# Shaping a nanobody against a DUF4176 protein

Our target is a DUF4176 domain-containing protein from Eubacteriales, possibly just one domain of it. The site is a patch of strands and loops, and our binder is a nanobody.

Here is the target: MVAIKELLPIGSVILLERAVKPLMIYGVRQTNESDGKEYDYIGVLYPEGNVGANAQFLFQHEDIREVIFRGYEDESRAAFLERLEEFYDKKE

And here is the starting binder: EVQLVESGGGLVQPGGSLRLSCAASGFTFSDYNMSWVRQAPGKGLEWVSYILNNGDVINYADSVKGRFTISRDNSKNTLYLQMNSLRAEDTASYYCARIGSTTGKLDVWGQGTLVTVSS

Co-folded model of the target and the binder:
């Protein structure tokens, strides 16, 4: 798992290792209920988007082969990342 | 043992048609999204099409839209690619690929079947 400050912004378009179809990141730090594992990202197929449950994928930052487009960043995102760091500090 | 076995490739003239098949074994085929990918000589892998586990087609590469049709028969554990109006640029090894249900990565693929489009 990557450090919170190193997370890509939502809206980033990436290509995973051993994948040929890009994903767009739409969430961060998601837990897969079926295995209980936490993942850095959840993404949807690019450019189709969320066309159903089987078109959403969980992955780690280290699985990313290429960042095709880095998403939008502003002060509200920075504040969100600070809150996310506080959440994980309290889990310890 | 998880396996994917492609068949149906061969030599065909421009404008011709071929139907590729991919036989799946060793896993519950109807649980997995599938894709066809291809590799032209001296080139990298290119995705061709992506189909959901229920048979819904997500999309095709622009280079094949209107000419190729992906389909699956979950009762026969088989993935298909109908290729019409073939062009020299379609010459490639064609691979059937299983998409990891959580990761979206190509986690299993076969040995490939060669399609040569030549006059």
């Amino acid at each position: 798992m990557v450090a919170i400050k190193e997370l890509l912004p939502i809206g980033s378009v990436i290509l995973l290792e051993r994948a040929v179809k890009p994903l767009m990141i739409y969430g961060v730090r998601q837990t897969n209920e079926s295995d209980g594992k936490e993942y850095d990202y959840i993404g949807v197929l690019y450019p189709e988007g969320n066309v159903g449950a089987n078109a959403q994928f969980l992955f780690q930052h280290e699985d990313i082969r290429e960042v095709i487009f880095r998403g939008y960043e502003d002060e509200s995102r920075a504040a969100f990342l600070e809150r996310l760091e506080e959440f994980y500090d309290k889990k310890e | 043992e998880v396996q994917l076995v492609e068949s149906g490739g061969g030599l065909v003239q421009p404008g011709g048609s071929l139907r590729l098949s991919c036989a799946a074994s060793g896993f519950t085929f109807s649980d997995y999204n599938m894709s066809w990918v291809r590799q032209a000589p001296g080139k990298g892998l290119e995705w061709v099409s992506y189909i959901l586990n229920n048979g819904d087609v997500i999309n095709y590469a622009d280079s094949v839209k209107g000419r190729f049709t992906i389909s699956r028969d979950n009762s026969k554990n088989t993935l298909y690619l109908q290729m019409n109006s073939l062009r020299a640029e379609d010459t490639a090894s064609y691979y059937c690929a299983r998409i990891g249900s959580t990761t979206g990565k190509l986690d299993v693929w076969g040995q490939g079947t060669l399609v040569t489009v030549s006059s």

On the target, keep your eye on the loop from E17 to K21 and the hydrophobic strand residues L16, L45, F57 and L58. Numbering is sequential along each chain, with no antibody scheme. Every structure and binding change you'll meet is a computational prediction, not an observation. Each round edits the best design so far, which we call the template.

## Round 1: I58L

We begin in CDR2, where I58 rests against target L45, E48 and V51. Predicted binding deteriorates after I58L, so the template stays. The variant has no reliable pose, and we can only guess that isoleucine's branching fits better.

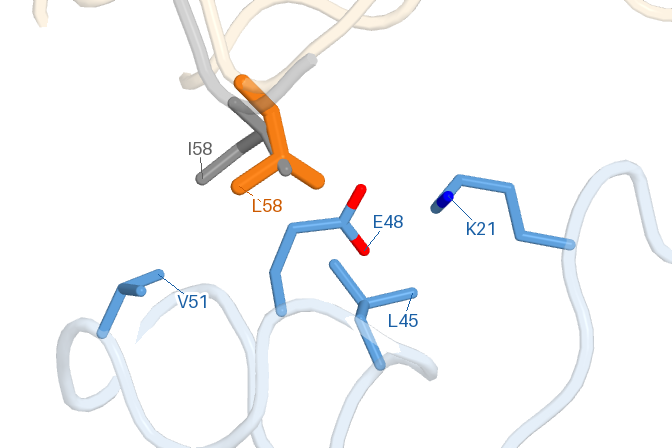
I58L near target K21, L45, E48 and V51, with the old side chain gray, the new one orange and target residues blue. Dashes in these pictures mark polar contacts in a single prediction; the discussion ignores those that don't recur across predictions.

## Round 2: K105D and L106M

In CDR3, K105 touches target L16 and forms a salt bridge with target D63. Binder L106 touches target V20 and shares a backbone hydrogen bond with target R18. With K105D and L106M, the modelled binder ends up binding far better, and this becomes the template.

D105 keeps the L16 contact but pairs with target R18. M106 keeps its predecessor's contacts and adds target A19, while binder T102 gains target Y39. A closer fit to the target loop probably helps, though we can't credit either edit alone.

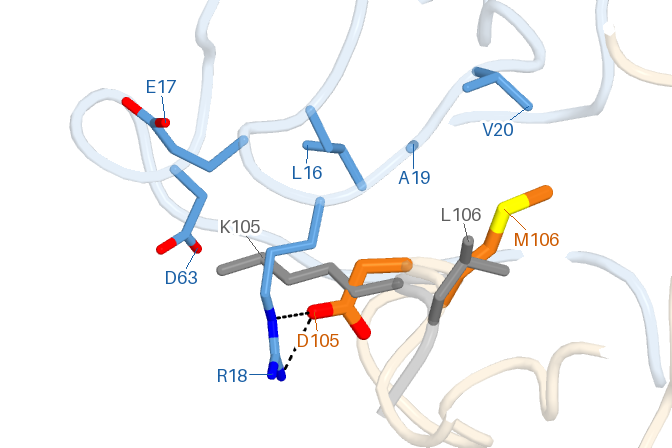
K105D and L106M with target L16, E17, R18, A19, V20 and D63.

## Round 3: D107L

Next door, binder D107 only grazes target R18. For D107L, the prediction is a large impairment, and we keep the template. Leucine lies against R18, but binder D105 loses its salt bridge. Perhaps a greasy neighbor suits that arginine less than an acidic one.

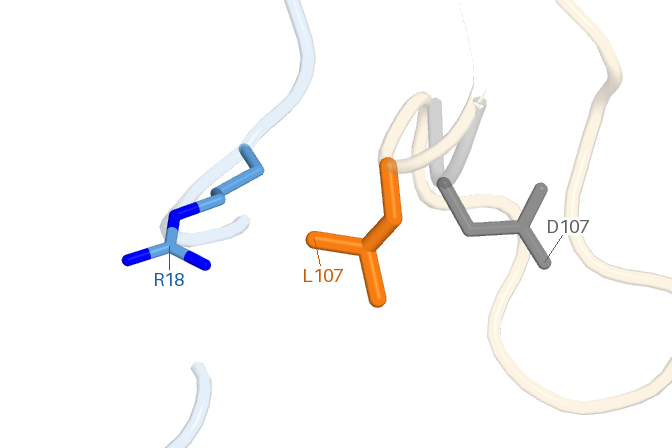
D107L beside target R18.

## Round 4: I58V and G104H

I58V trims the CDR2 residue touching target L45, E48 and V51, while G104H enlarges a CDR3 glycine that skims target L16 and F57. Together they make the modelled binder much less sticky, so neither stays.

V58 keeps the same partners. H104 touches target K21, L23, L45 and F57 and hydrogen-bonds to K21's backbone, yet binder D105 loses its salt bridge. The histidine may displace CDR3, but the valine could also contribute.

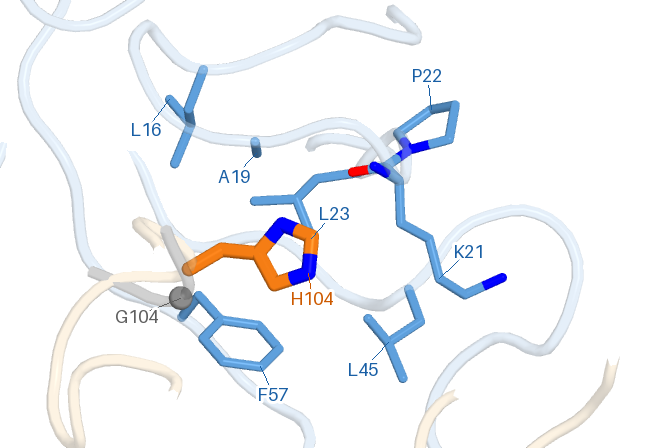
G104H among target residues including K21, L23, L45 and F57.

## Round 5: D105A

Binder D105 leans on target L16 and R18, pairing with the arginine's charge. In the D105A variant, the computed interaction is greatly weakened, and aspartate stays. Alanine only brushes target L16, E17 and R18, and binder V37 loses target V20. The carboxylate seems to help anchor this loop.

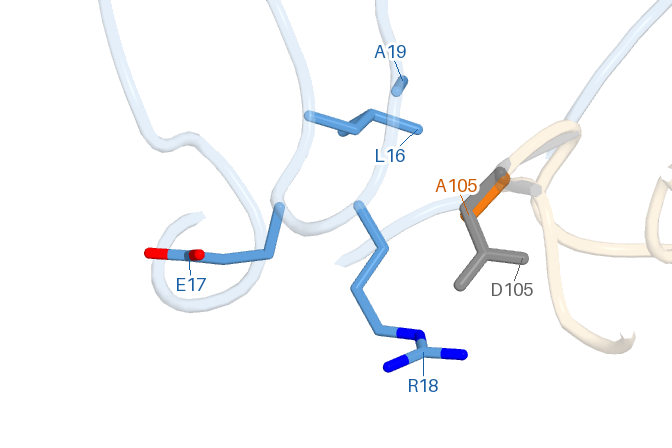
D105A with target L16, E17, R18 and A19.

## Round 6: G100S and T103Y

In CDR3, G100 hardly reaches target F57, and T103 lightly touches target L16, L23, F57, L58 and F59. Per the model, G100S with T103Y probably lowers affinity, so we drop both. S100 stays marginal, while Y103 settles against target F59. These contacts don't explain the loss.

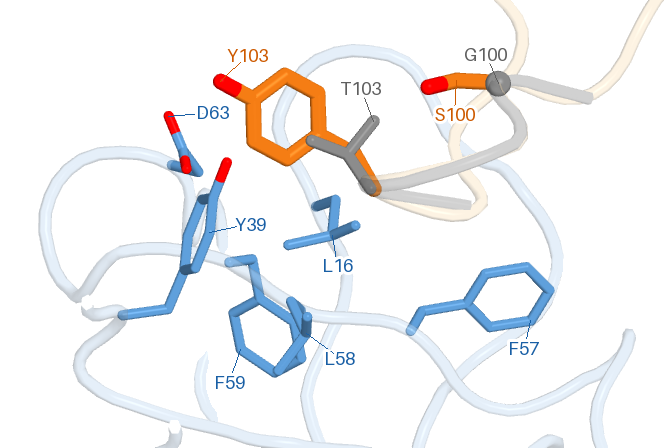
T103Y and G100S with target L16, Y39, F57, L58, F59 and D63.

## Round 7: G104R

Back to binder G104, with its faint contacts to target L16 and F57. Predicted binding deteriorates sharply after G104R, and the template stands. No dependable pose emerges. A long, charged side chain may not fit here, or the loop may need glycine's flexibility.

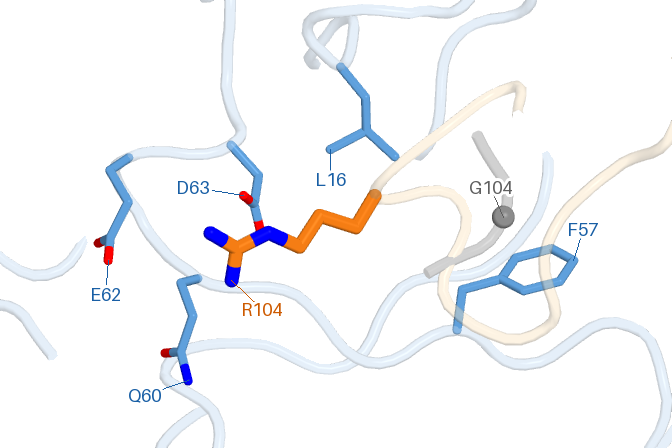
G104R laid onto the earlier design's pose, with target L16, F57, Q60, E62 and D63.

## Round 8: S101W and T103M

Binder S101 just brushes target F57, and binder T103 skims the hydrophobic strands. With S101W and T103M, the binder is expected to bind far worse, so we keep neither. We have no trustworthy pose to inspect, but added bulk at either position could disrupt CDR3's fit.

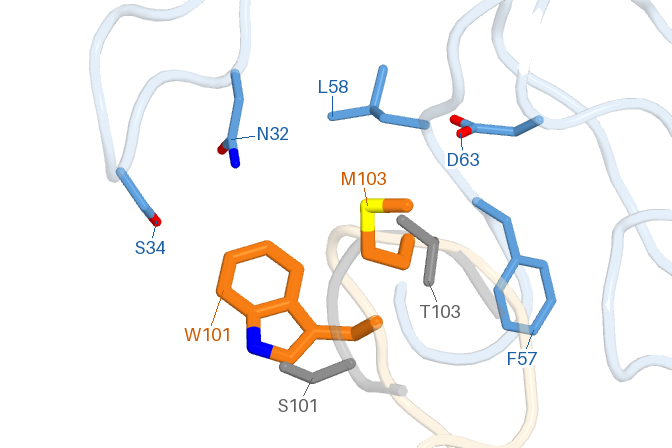
T103M and S101W with target N32, S34, F57, L58 and D63.

## Round 9: D105T

Now threonine replaces binder D105, which touches target L16 and pairs with target R18. The computed verdict is a large impairment, leaving the template unchanged.

T105 touches both residues but has no charge to offer. The pose shifts: binder V37 and L45 lose target V20, and binder L52 loses target N54. As with alanine, the missing carboxylate is the likely cause.

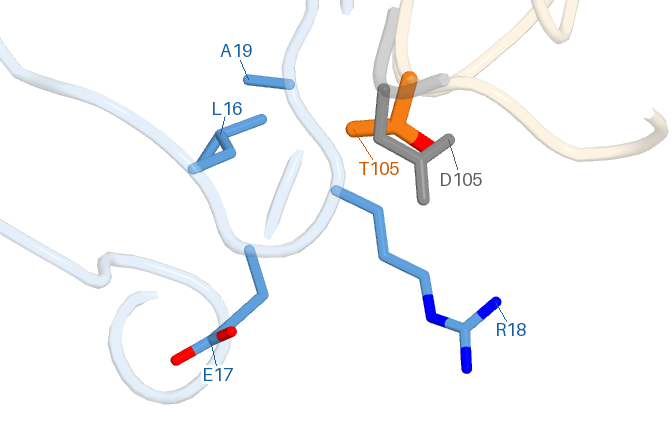
D105T with target L16, E17, R18 and A19.

## Round 10: T103Q and M106F

Binder T103 sits loosely over the target's strands, while binder M106 touches target A19 and V20 and bonds to R18's backbone. T103Q with M106F renders the modelled binder much less sticky, and we set the pair aside. Without a credible pose, this round can't tell us which edit is responsible.

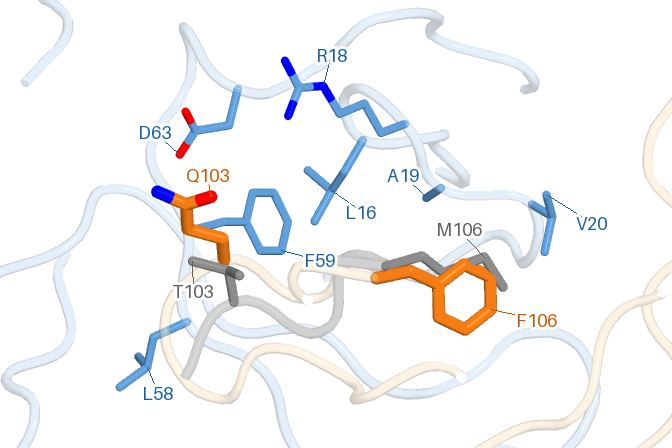
M106F and T103Q with target L16, R18, A19, V20, L58, F59 and D63.

## Round 11: T102N

Binder T102 rests on target Y39 and shares a backbone hydrogen bond with target L58. In the T102N variant, the predicted interaction is much weaker, so threonine stays. The backbone bond survives, but the Y39 contact and binder D105's salt bridge go. Threonine's branched side chain may both meet the ring and steady CDR3.

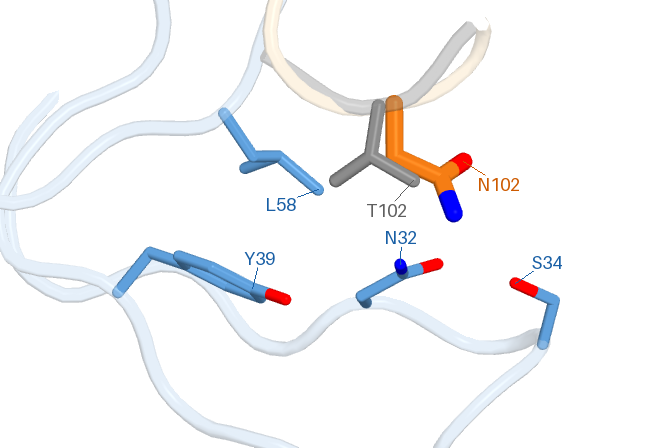
T102N with target N32, S34, Y39 and L58.

## Round 12: G100D

Binder G100, remember, scarcely meets target F57. Predicted binding improves after G100D, and the edit joins the template.

D100 itself still hardly touches the target. Binder D105, however, trades its salt bridge for hydrogen bonds to the backbone of target R18 and A19, and binder M106 loses its backbone bond. The benefit looks indirect, perhaps from reshaping CDR3. Notice that the salt bridge itself appears dispensable.

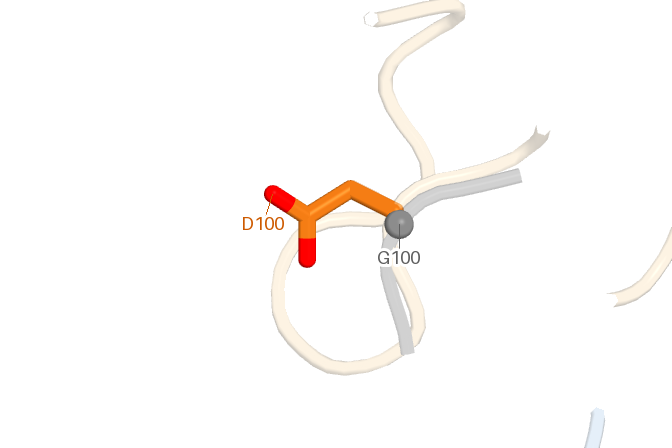
G100D, with no target residue close enough to draw.

## Round 13: T103D

Binder T103 now grazes target D63 as well as the hydrophobic strands. With T103D, the modelled binder ends up binding far worse, and we keep the template.

D103 still skims the strands, but binder V37, D105 and D107 lose contacts with target V20, A19 and R18, respectively. A negative charge is plausibly unwelcome between hydrophobic residues and an acid.

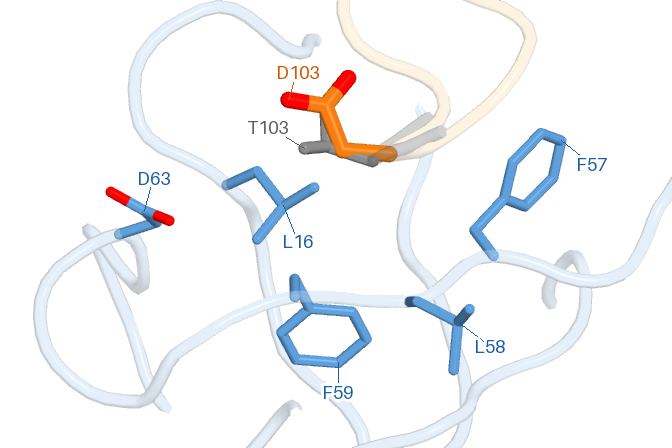
T103D with target L16, F57, L58, F59 and D63.

## Round 14: G104P

Here proline replaces binder G104, at the edge of target L16 and F57. The forecast is a large impairment, so glycine stays. No convincing pose appears. Taken with histidine and arginine, this suggests the position needs glycine's small size or backbone freedom.

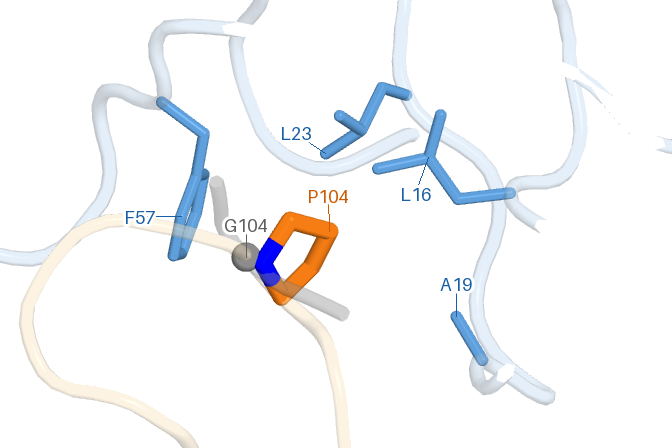
G104P with target L16, A19, L23 and F57.

## Round 15: M106A

Binder M106 lies against target A19 and V20. In the model, M106A makes the binder far less sticky, and we discard it.

Alanine regains the backbone bond to target R18 but gives up methionine's packing. Binder Y50, I99 and W109 now meet target V20, while binder L45 leaves it and I99 loses target F57. The interface probably rearranges around a gap.

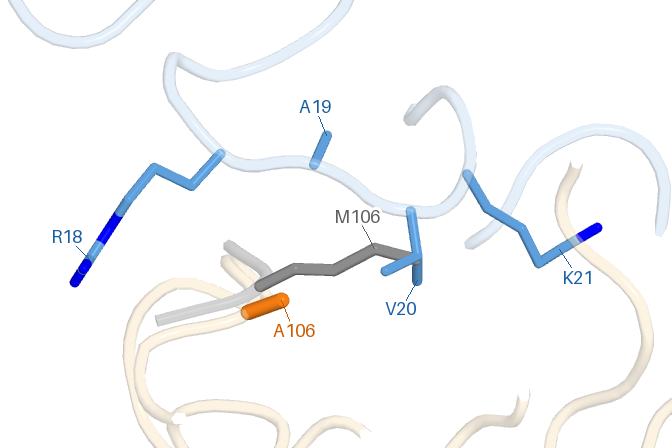
M106A with target R18, A19, V20 and K21.

## Round 16: D107T

In this template, binder D107 hydrogen-bonds through its backbone to target R18. In the D107T variant, the computed interaction is greatly weakened, so aspartate remains. Threonine makes no lasting target contact. Since leucine also fares poorly, the negative charge may help position R18 or CDR3.

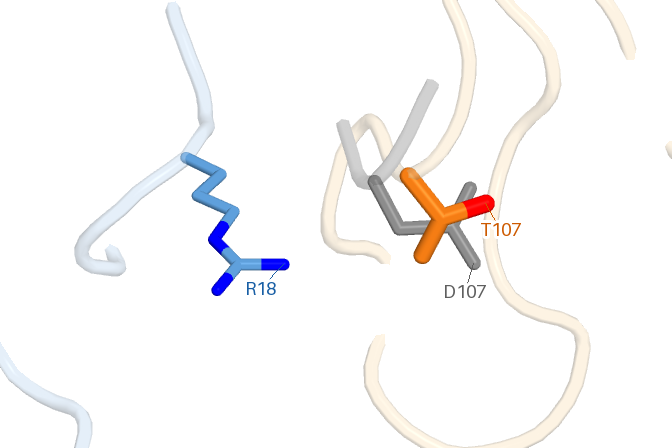
D107T beside target R18.

## Round 17: M106F

Now we take M106F alone, replacing the binder methionine that touches target A19 and V20. Per the model, it probably boosts affinity, and the edit enters the template.

F106 keeps both contacts and reaches target K21, while binder D105 adds a hydrogen bond to target E17's backbone. The ring likely fills this space better. That casts suspicion on T103Q in round 10, although that template also lacks G100D.

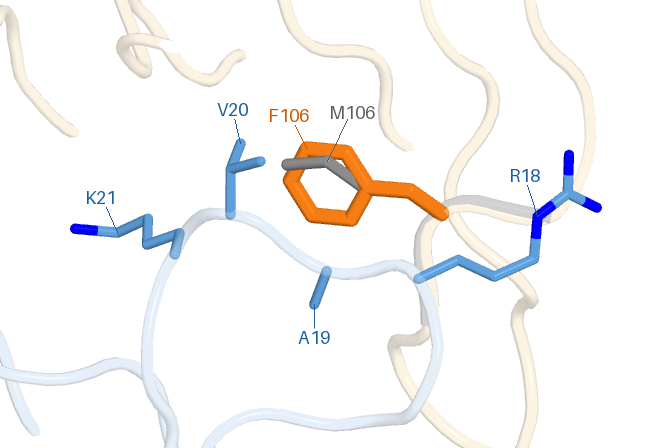
M106F with target R18, A19, V20 and K21.

## What this target wants

Our best design carries G100D, K105D and L106F relative to the start, and is predicted to bind far better, with a confidently modelled interface.

Here is its sequence: EVQLVESGGGLVQPGGSLRLSCAASGFTFSDYNMSWVRQAPGKGLEWVSYILNNGDVINYADSVKGRFTISRDNSKNTLYLQMNSLRAEDTASYYCARIDSTTGDFDVWGQGTLVTVSS

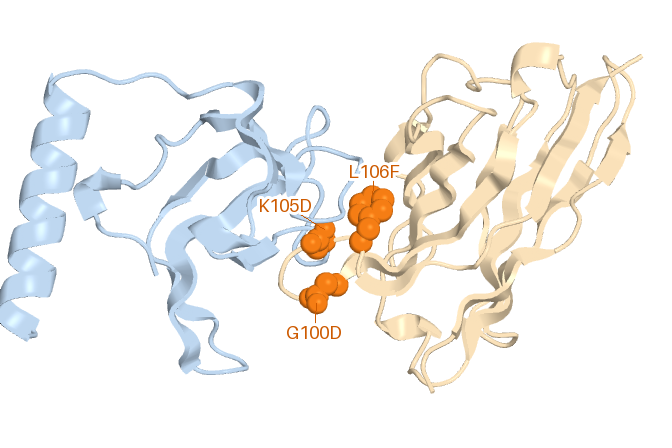
The final complex, with the target pale blue, the binder pale orange and side chains that differ from the start as orange spheres.

The predictions favor a binder that grips the target's E17 to K21 loop. That means aspartate at binder 105 to bond with the loop's backbone, a large hydrophobic residue at 106, preferably phenylalanine, and aspartate at 107. Framework V37, L45 and W47 surround target V20.

Elsewhere, binder N33 and N53 hydrogen-bond to target N54, and binder N59 to target E48, while binder Y50 and I99 cover target L45 and F57; these positions remain untested. Among tested binder positions, the model prefers isoleucine at 58 and threonine at 102 for packing, and aspartate at 100, apparently for loop shape.

The predictions argue against replacing binder G104, shrinking 106, removing the acids at 105 or 107, or putting an acid at 103. Larger residues at 103 also fare poorly, though only paired edits test them. Above all, be wary of new contacts that come at the expense of the hold on the target loop.